A binder to this site on a Clp R domain-containing protein from the PVC group had to cover a chemically mixed surface. Short helical stretches and loops placed acidic and basic side chains beside small nonpolar patches, and any polar group taken out of water needed a suitable partner. The binder was a nanobody, numbered here sequentially along its chain, as is the target. All structures and effects on binding were computed, and none was confirmed by experiment.

Target sequence: MLGRFTERARKVIALTNEEVYRFNHSYIGTEHILLGLVKEGGGVAVKVLRNLRIDPEKVGTETEKLCQKEPEALPRTKRPYTPRAKKVIEFAVASARGLGHKYVGTEHLLLGLVQVDEGVAARVLARLGVTLDEVRKETLSLLGMDREGPEA

Starting nanobody: QVQLQESGGGLVQAGGSLRLSCAVSGSISSLNSVGWYRQAPGKQREFVASIYRGGSTLYRDSVKGRFTISRDNAKNTVYLQMNSLKPEDTAVYYCNAGRVERGPSGGVYDYWGQGTQVTVSS

Predicted structure:
């Protein structure tokens, strides 16, 4: 799965796991992926957000307001993805494939996050006005693919 | 390796116009975007406008219809034409360029100019 992820997208996944541990959660949810994405900071996704007037630090703080730290630490073992978090990853992979991209990057993780319309990340993104159409258009423009977008 | 040099800032009366220039050292065609951010005293830096390699543009809503970004590839220069200026447009304007690394790294390299002051008086 992660073999086709860029180095920055793999860092997002690593940071995602660190957020799960920080909150003492037994699962990987969409909120942890969103936190990992904005904390990574150096990929295409964060540039897309900034150009769309969405402050990544505000995304982070709004996401943390919806996270409850559990009182007891758990062993640092792999956590299962929630069904919504699995969908985020599936949509990210599908987005990269649909665009003809060899690698899944942070931009595809962002596209995956905005395509899942339920859960904690969806609430934060909707509240901040992040739409799939704007993210897709900005991503294609930034990658030099604004003439190669969906045509049918 | 990319250097950005802004020019064209200054003092102007409300309702007036200025044109900012961003001269790019190196090949402008290697950049995925060139655009402008601004920062007013006591405020965070904010996006203003961008022009992309494919020719599309993006504007902050508050400047749409008043500002026009354009590119001259032969001169390696991006322009921001600012019309109908308001005191609220007073800020240091920064040229920003982005280069997307499409390989396995997945990174974006940001380049920044030093900024040019725009002051709009009442």
């Amino acid at each position: 799965m992660l073999g086709r992820f860029t180095e920055r997208a793999r860092k997002v996944i690593a940071l995602t796991n660190e957020e799960v541990y920080r909150f003492n959660h037994s699962y990987i949810g969409t909120e942890h992926i969103l936190l990992g994405l904005v904390k990574e900071g150096g990929g295409v996704a964060v540039k897309v957000l900034r150009n769309l007037r969405i402050d990544p630090e505000k995304v982070g703080t709004e996401t943390e307001k919806l996270c409850q730290k559990e009182p007891e630490a758990l062993p640092r073992t792999k956590r299962p993805y929630t069904p919504r978090a699995k969908k985020v990853i599936e949509f990210a992979v599908a987005s990269a494939r649909g665009l003809g991209h060899k690698y899944v990057g942070t931009e595809h993780l962002l596209l995956g996050l905005v395509q899942v319309d339920e859960g904690v990340a969806a609430r934060v993104l909707a509240r901040l006005g992040v739409t799939l159409d704007e993210v897709r258009k900005e991503t294609l423009s930034l990658l030099g693919m604004d003439r190669e977008g969906p045509e049918a | 390796q990319v250097q950005l040099q802004e020019s064209g800032g200054g003092l102007v009366q409300a309702g007036g116009s200025l044109r900012l220039s961003c001269a790019v050292s190196g090949s402008i065609s290697s950049l995925n975007s060139v655009g402008w951010y601004r920062q007013a005293p006591g405020k965070q830096r904010e996006f203003v406008a961008s022009i992309y390699r494919g020719g599309s543009t993006l504007y902050r809503d508050s400047v749409k219809g008043r500002f026009t970004i354009s590119r001259d590839n032969a001169k390696n220069t991006v322009y921001l034409q600012m019309n109908s200026l308001k005191p609220e447009d007073t800020a240091v304007y920064y040229c920003n360029a982005g280069r997307v690394e499409r390989g396995p790294s997945g990174g974006v390299y940001d380049y920044w100019g030093q900024g040019t002051q725009v002051t709009v008086s009442s």

In the starting model, the binder's CDR1 and CDR2 lay against the target helix bearing Glu138 and Leu142, while framework residues met the target's Asn51. CDR3 extended past the target's Lys47 and Val44 to Glu7 and Arg8. Each variant was made from the current lead, initially this design, and compared with it.

## Aspartates at 98 and 107

Together, G98D and G107D were predicted to weaken binding greatly. Both CDR3 glycines had only grazed the target, Gly98 at its Lys47 and Gly107 at its Arg8 and Gly42. Nearby positive charges might have suited aspartate, yet no reliable pose emerged. The contacts offered no explanation, and neither substitution could be blamed alone.

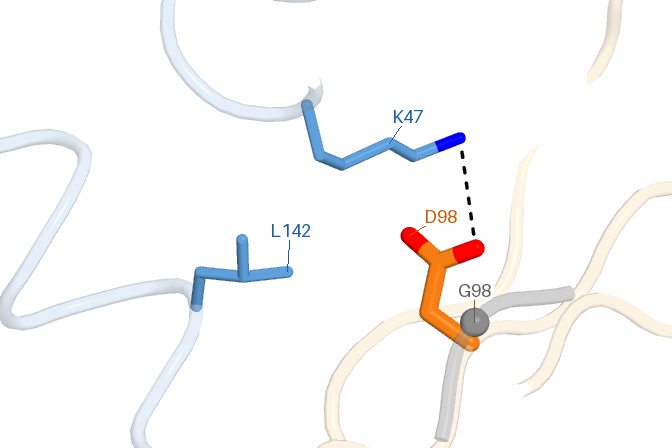
G98D near the target's Lys47 and Leu142, with the old side chain in gray, the new in orange and target residues in blue. Each close-up shows one of several predicted models, with close polar atoms joined by dashes; only those that persist from model to model count as bonds in the text.

## Histidine at 56

With S56H, predicted affinity was far lower. Ser56 in CDR2 had hydrogen-bonded to the target's Ser141 and Asp146, also resting against the latter. The variant could not be placed with confidence, perhaps because an imidazole ring could not reproduce the close geometry of a small hydroxyl.

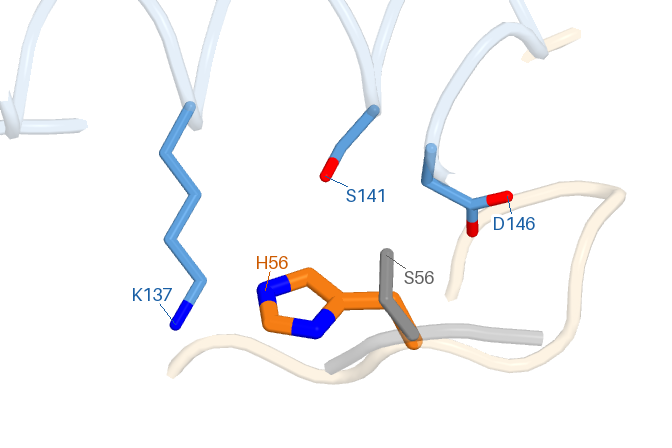
S56H beside the target's Lys137, Ser141 and Asp146.

## Tryptophan at 110

D110W was predicted to bind much more weakly. Asp110 in CDR3 had formed a salt bridge with the target's Lys47, and no dependable complex was obtained without it. A bulky, neutral indole probably made a poor replacement for the carboxylate that balanced this lysine.

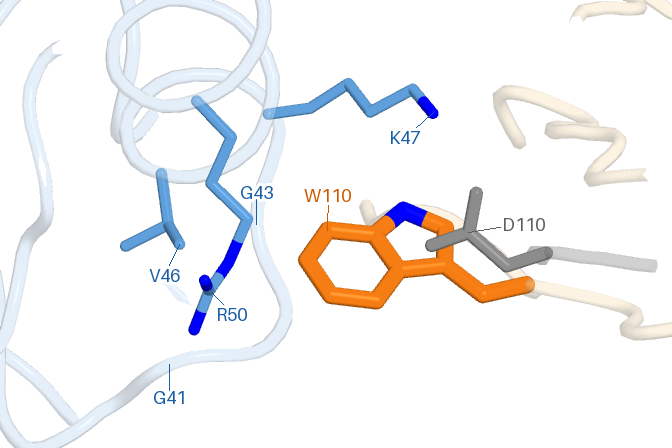
D110W with the target's Val46, Lys47 and Arg50.

## Valine at 33 and methionine at 106

Predicted affinity was much lower when S33V was combined with G106M. Ser33 in CDR1 had lightly touched the target's Lys47 and Leu142, while Gly106 in CDR3 had skimmed its Thr6, Arg8, Gly43 and Val44. The pose became uncertain. Either larger side chain may have crowded the interface, but their effects were not separated.

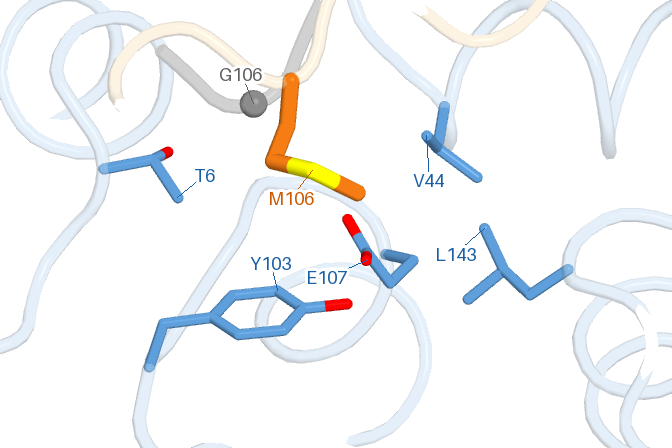
G106M among the target's Thr6, Val44, Tyr103 and Leu143.

## Alanine at 98

G98A was predicted to strengthen binding, and became the current lead. Like the glycine, Ala98 made only glancing contact with the target's Lys47, so new contacts did not account for the gain. A methyl group may have restricted the backbone at the base of CDR3 without the charge or bulk of the aspartate tried earlier.

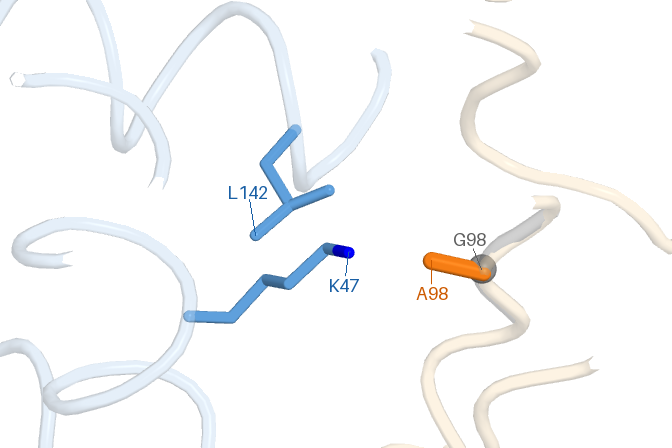
G98A near the target's Lys47 and Leu142.

## Methionine at 32 and glutamine at 110

The pair N32M and D110Q was predicted to weaken binding severely. Asn32 in CDR1 had lain against the target's Leu142 and hydrogen-bonded to its backbone, a bond that methionine was poorly equipped to make. Glutamine remained polar but lacked the charge that paired the binder's Asp110 with the target's Lys47. No trustworthy pose was found. Either loss could have been responsible, although the result agreed with D110W in suggesting that the acid mattered.

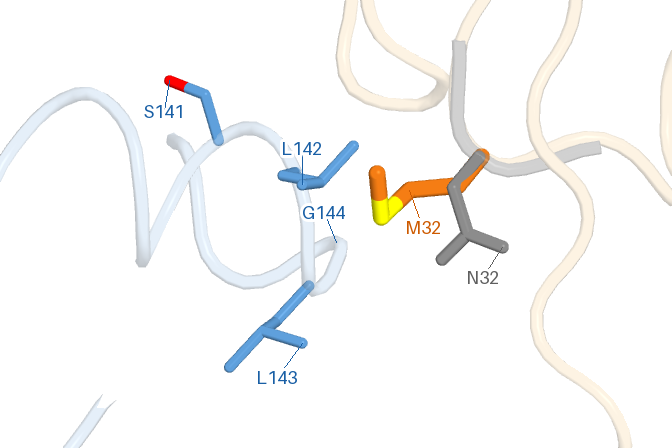
N32M, with the variant laid onto the earlier design's pose, beside the target's Ser141, Leu142 and Leu143.

## Arginine at 104

Predicted affinity was higher with P104R, which joined G98A in the current lead. Pro104 in CDR3 had made a backbone-to-backbone hydrogen bond with the target's Glu7 and rested on its Tyr103. Arginine kept both contacts and added a hydrogen bond to the backbone of the target's Gly3, despite approaching the like charge of its Arg10. The binder's Ser105 also gained a backbone bond to Glu7, while its Val100 lost packing against the target's Leu142. Removing the proline ring may have let the loop align better with the target's main chain.

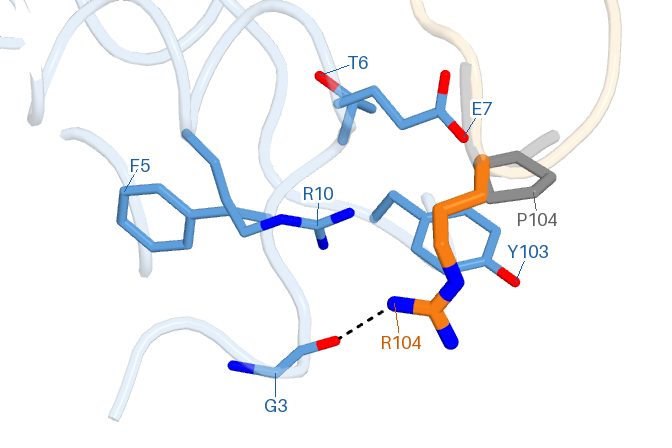
P104R with the target's Gly3, Glu7, Arg10 and Tyr103.

## Serine at 104 and leucine at 108

R104S with V108L left predicted affinity about the same, and was not retained. Ser104 preserved the contacts with the target's Glu7 and Tyr103, giving up both the Gly3 bond and the unfavorable approach to Arg10. In the same loop, Leu108 lost valine's backbone bond to the target's Gly42 but extended its packing from Val44 to Gly43 and Lys47. The binder's Ser105 lost its bond to Glu7. These gains and losses may have canceled.

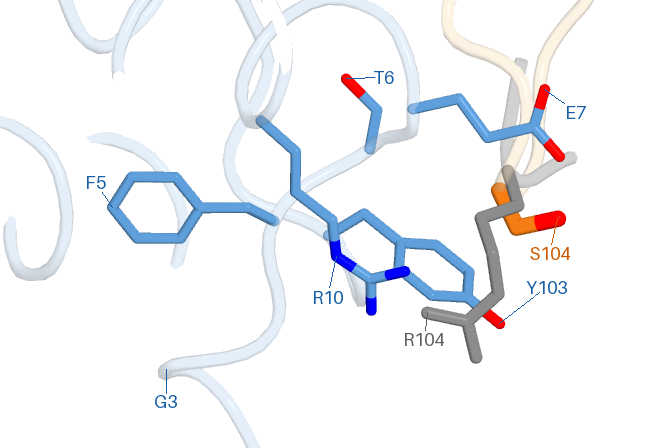
R104S with the target's Gly3, Glu7, Arg10 and Tyr103.

## Phenylalanine at 54

G54F made little difference to predicted binding, so the current lead stood. Gly54 in CDR2 had just brushed the target's Asp146, whereas the phenyl ring settled against its Gly144. Elsewhere, the binder's Arg104 lost its bond to the target's Gly3. There appeared to be room for a large group here, with no net reward.

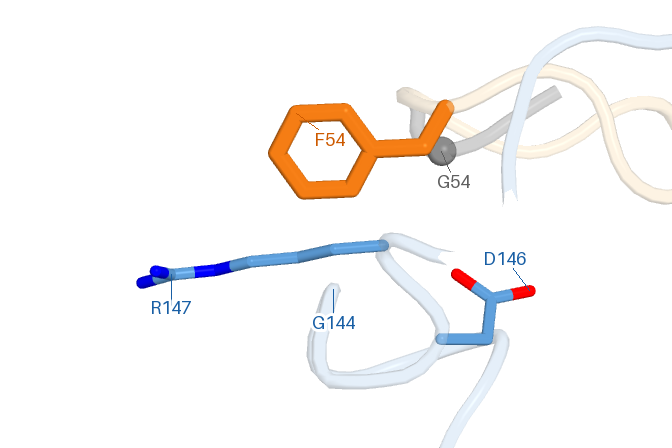
G54F near the target's Gly144, Asp146 and Arg147.

## Aspartate at 54

The G54D variant was predicted to bind far more weakly. Asp54 found no consistent partner, and hydrogen bonds disappeared across the interface: from the binder's Tyr52 to the target's Asn51, from Arg104 to Gly3, and from Ser105 to Glu7. Since phenylalanine had been tolerated, size was an unlikely cause. Repulsion from the target's Asp146 was more plausible.

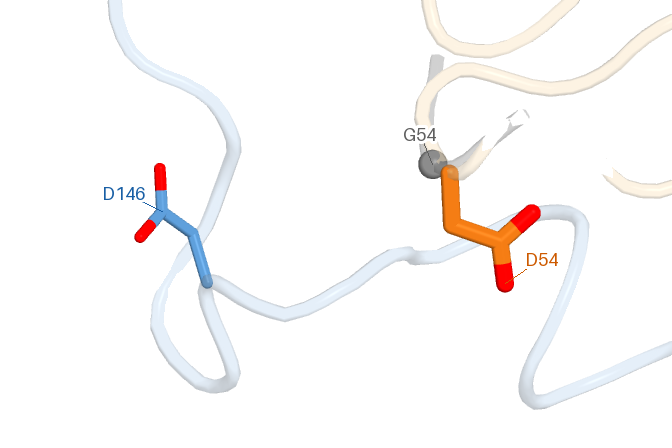
G54D near the target's Asp146.

## Tryptophan at 55

Predicted affinity was essentially unchanged by G55W, which was set aside. Trp55 in CDR2 touched the target's Asp146 as faintly as glycine had. The indole presumably remained mostly in solvent, where its large surface added nothing to the interface.

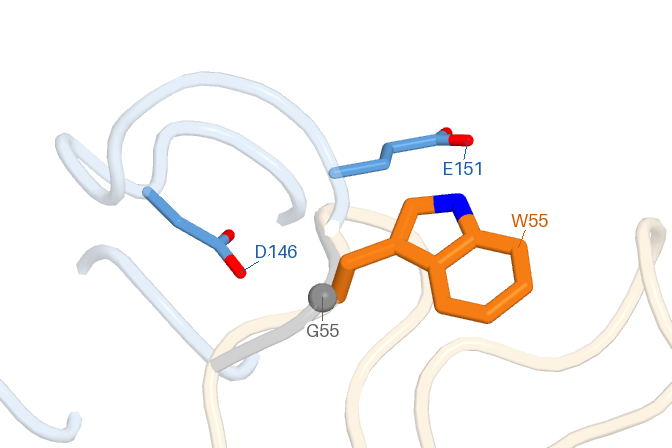
G55W near the target's Asp146 and Glu151.

## Glutamate at 54 and alanine at 105

Combining G54E and S105A was predicted to weaken binding sharply. Glu54 exchanged glycine's faint contact with the target's Asp146 for an equally faint one with Ser141. Ala105 kept the backbone bond to the target's Arg8 but lost that to Glu7. The binder's Tyr52, Ser56 and Arg104 also lost hydrogen bonds to the target's Asn51, Ser141 and Gly3, respectively. The resemblance to G54D pointed to the acid, although alanine could have contributed.

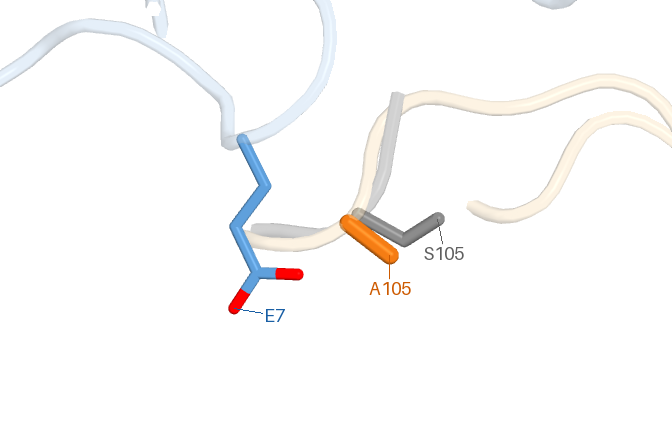
S105A beside the target's Glu7.

## Proline at 54

G54P gave a lower predicted affinity. Proline lay against the target's Gly144, and the binder's Arg104 lost its bond to the target's Gly3. Phenylalanine had done both without penalty, so the contacts did not explain the difference. The proline ring may have constrained the CDR2 turn unfavorably.

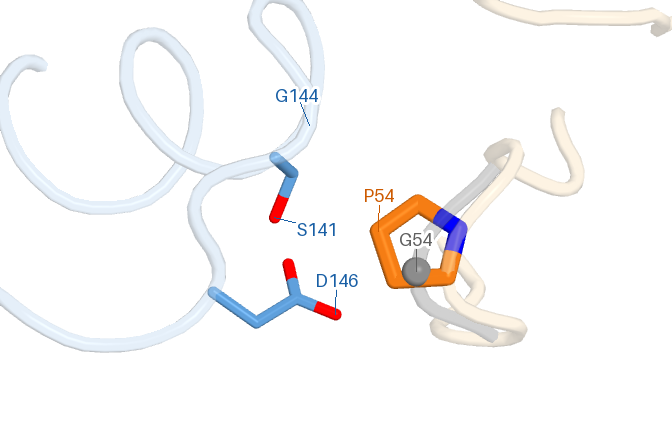
G54P with the target's Ser141, Gly144 and Asp146.

## Isoleucines at 104 and 108

With R104I and V108I, predicted binding was comparable to that of the current lead, which was kept. Ile104 retained the backbone bond to the target's Glu7 and packed against Glu7 and Tyr103, without arginine's Gly3 bond or proximity to Arg10. Ile108 retained the backbone bond to the target's Gly42, but its packing moved from Val44 to Gly43, Lys47 and Leu142. The binder's Gly54 gained a backbone bond to the target's Asp146. As with serine, arginine seemed replaceable at 104, though both comparisons included a second substitution.

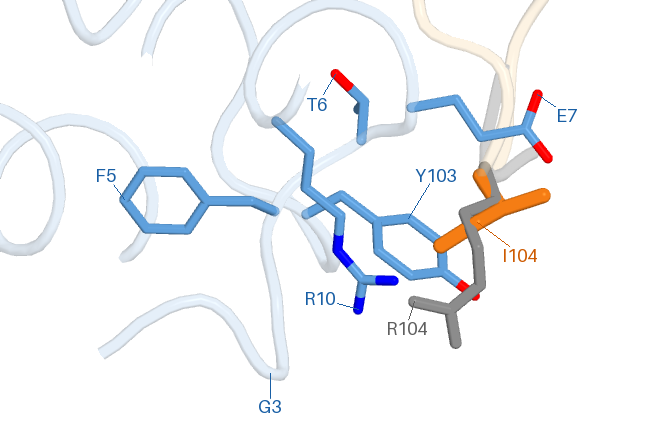
R104I with the target's Gly3, Glu7, Arg10 and Tyr103.

## Isoleucine at 52 and asparagine at 54

Y52I together with G54N gave a far lower predicted affinity. Tyr52 in CDR2 had linked two target helices, hydrogen-bonding to Asn51 and Glu138 while packing against Glu138, Ser141 and Leu142. Isoleucine offered neither the hydroxyl nor the flat ring, and no credible pose resulted. Losing tyrosine was a likely cause, but Asn54, replacing a glycine with little target contact, was never examined alone.

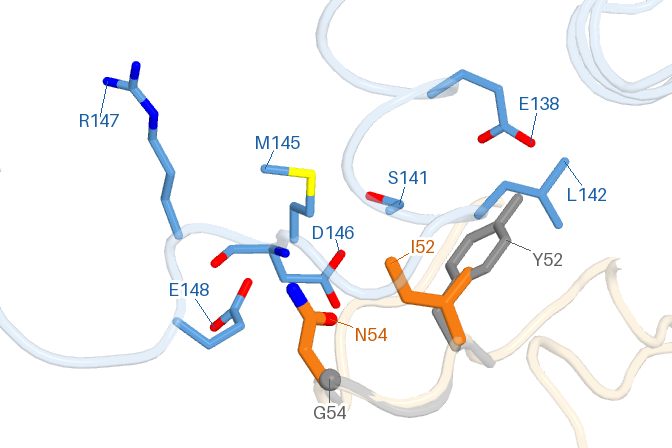
Y52I and G54N, with the variant laid onto the earlier design's pose, near the target's Glu138, Ser141, Leu142 and Asp146.

## Phenylalanine at 105 and tryptophan at 107

The variant carrying S105F and G107W was predicted to bind more tightly, and became the current lead. Phe105 kept serine's backbone bond to the target's Arg8 and replaced the bond to Glu7 with packing against that residue. Where Gly107 had barely reached the target, Trp107 hydrogen-bonded to Glu7 and lay against Arg8. The binder's Val100 regained the target's Leu142, while Arg104 lost its Gly3 bond. Aromatic rings can cover the aliphatic portions of charged side chains, and indole adds a hydrogen-bond donor. This probably favored the pair, though the credit could not be divided.

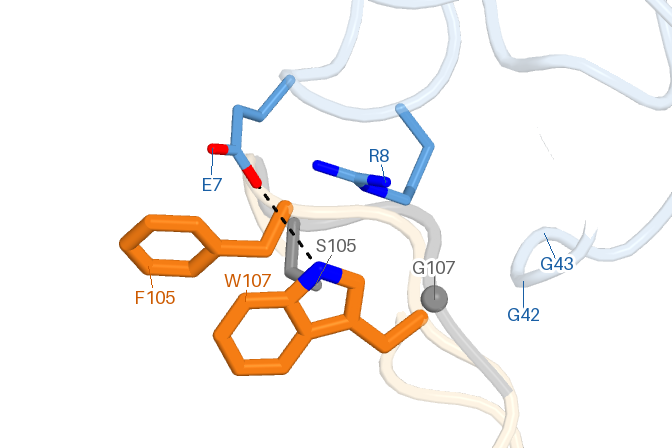
S105F and G107W with the target's Glu7, Arg8, Gly42 and Gly43.

## The resulting design

The best design carried G98A, P104R, S105F and G107W, all in CDR3. Its predicted affinity was far higher than that of the starting nanobody. The confidently modelled interface also included a salt bridge from the binder's framework Asp61 to the target's Arg53, and packing of the binder's Arg102 against the target's Leu143.

Final nanobody: QVQLQESGGGLVQAGGSLRLSCAVSGSISSLNSVGWYRQAPGKQREFVASIYRGGSTLYRDSVKGRFTISRDNAKNTVYLQMNSLKPEDTAVYYCNAARVERGRFGWVYDYWGQGTQVTVSS

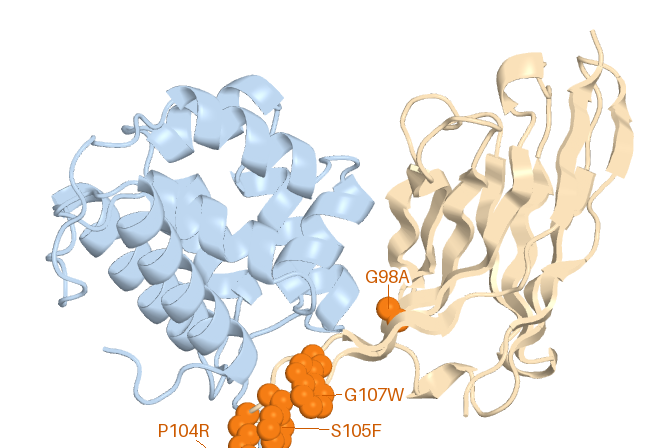
The whole final complex, with the target in pale blue, the binder in pale orange and side chains differing from the start as orange spheres.

## What the target asked of a binder

The predictions favored keeping the polar anchors: Asp110 opposite the target's Lys47, a small hydroxyl at 56 beside its Ser141, and, on less direct evidence, Tyr52 between its Asn51 and Glu138 and Asn32 at its Leu142 backbone. The binder's Tyr37, Phe47 and Leu58 surrounded the target's Asn51, and its Asn96 bonded to Lys47, but these were never varied.

In CDR3, the predictions favored alanine at 98, a residue other than proline at 104, and the aromatic pair at 105 and 107 against the target's Glu7 and Arg8. Aliphatic side chains at 100 and 108 covered the patch around the target's Val44 and Leu142. Aromatic bulk at 54 or 55 brought no predicted benefit. The substitutions to avoid were acids or proline at 54, histidine at 56, loss of the charge at 110, and the pairs G98D with G107D and S33V with G106M.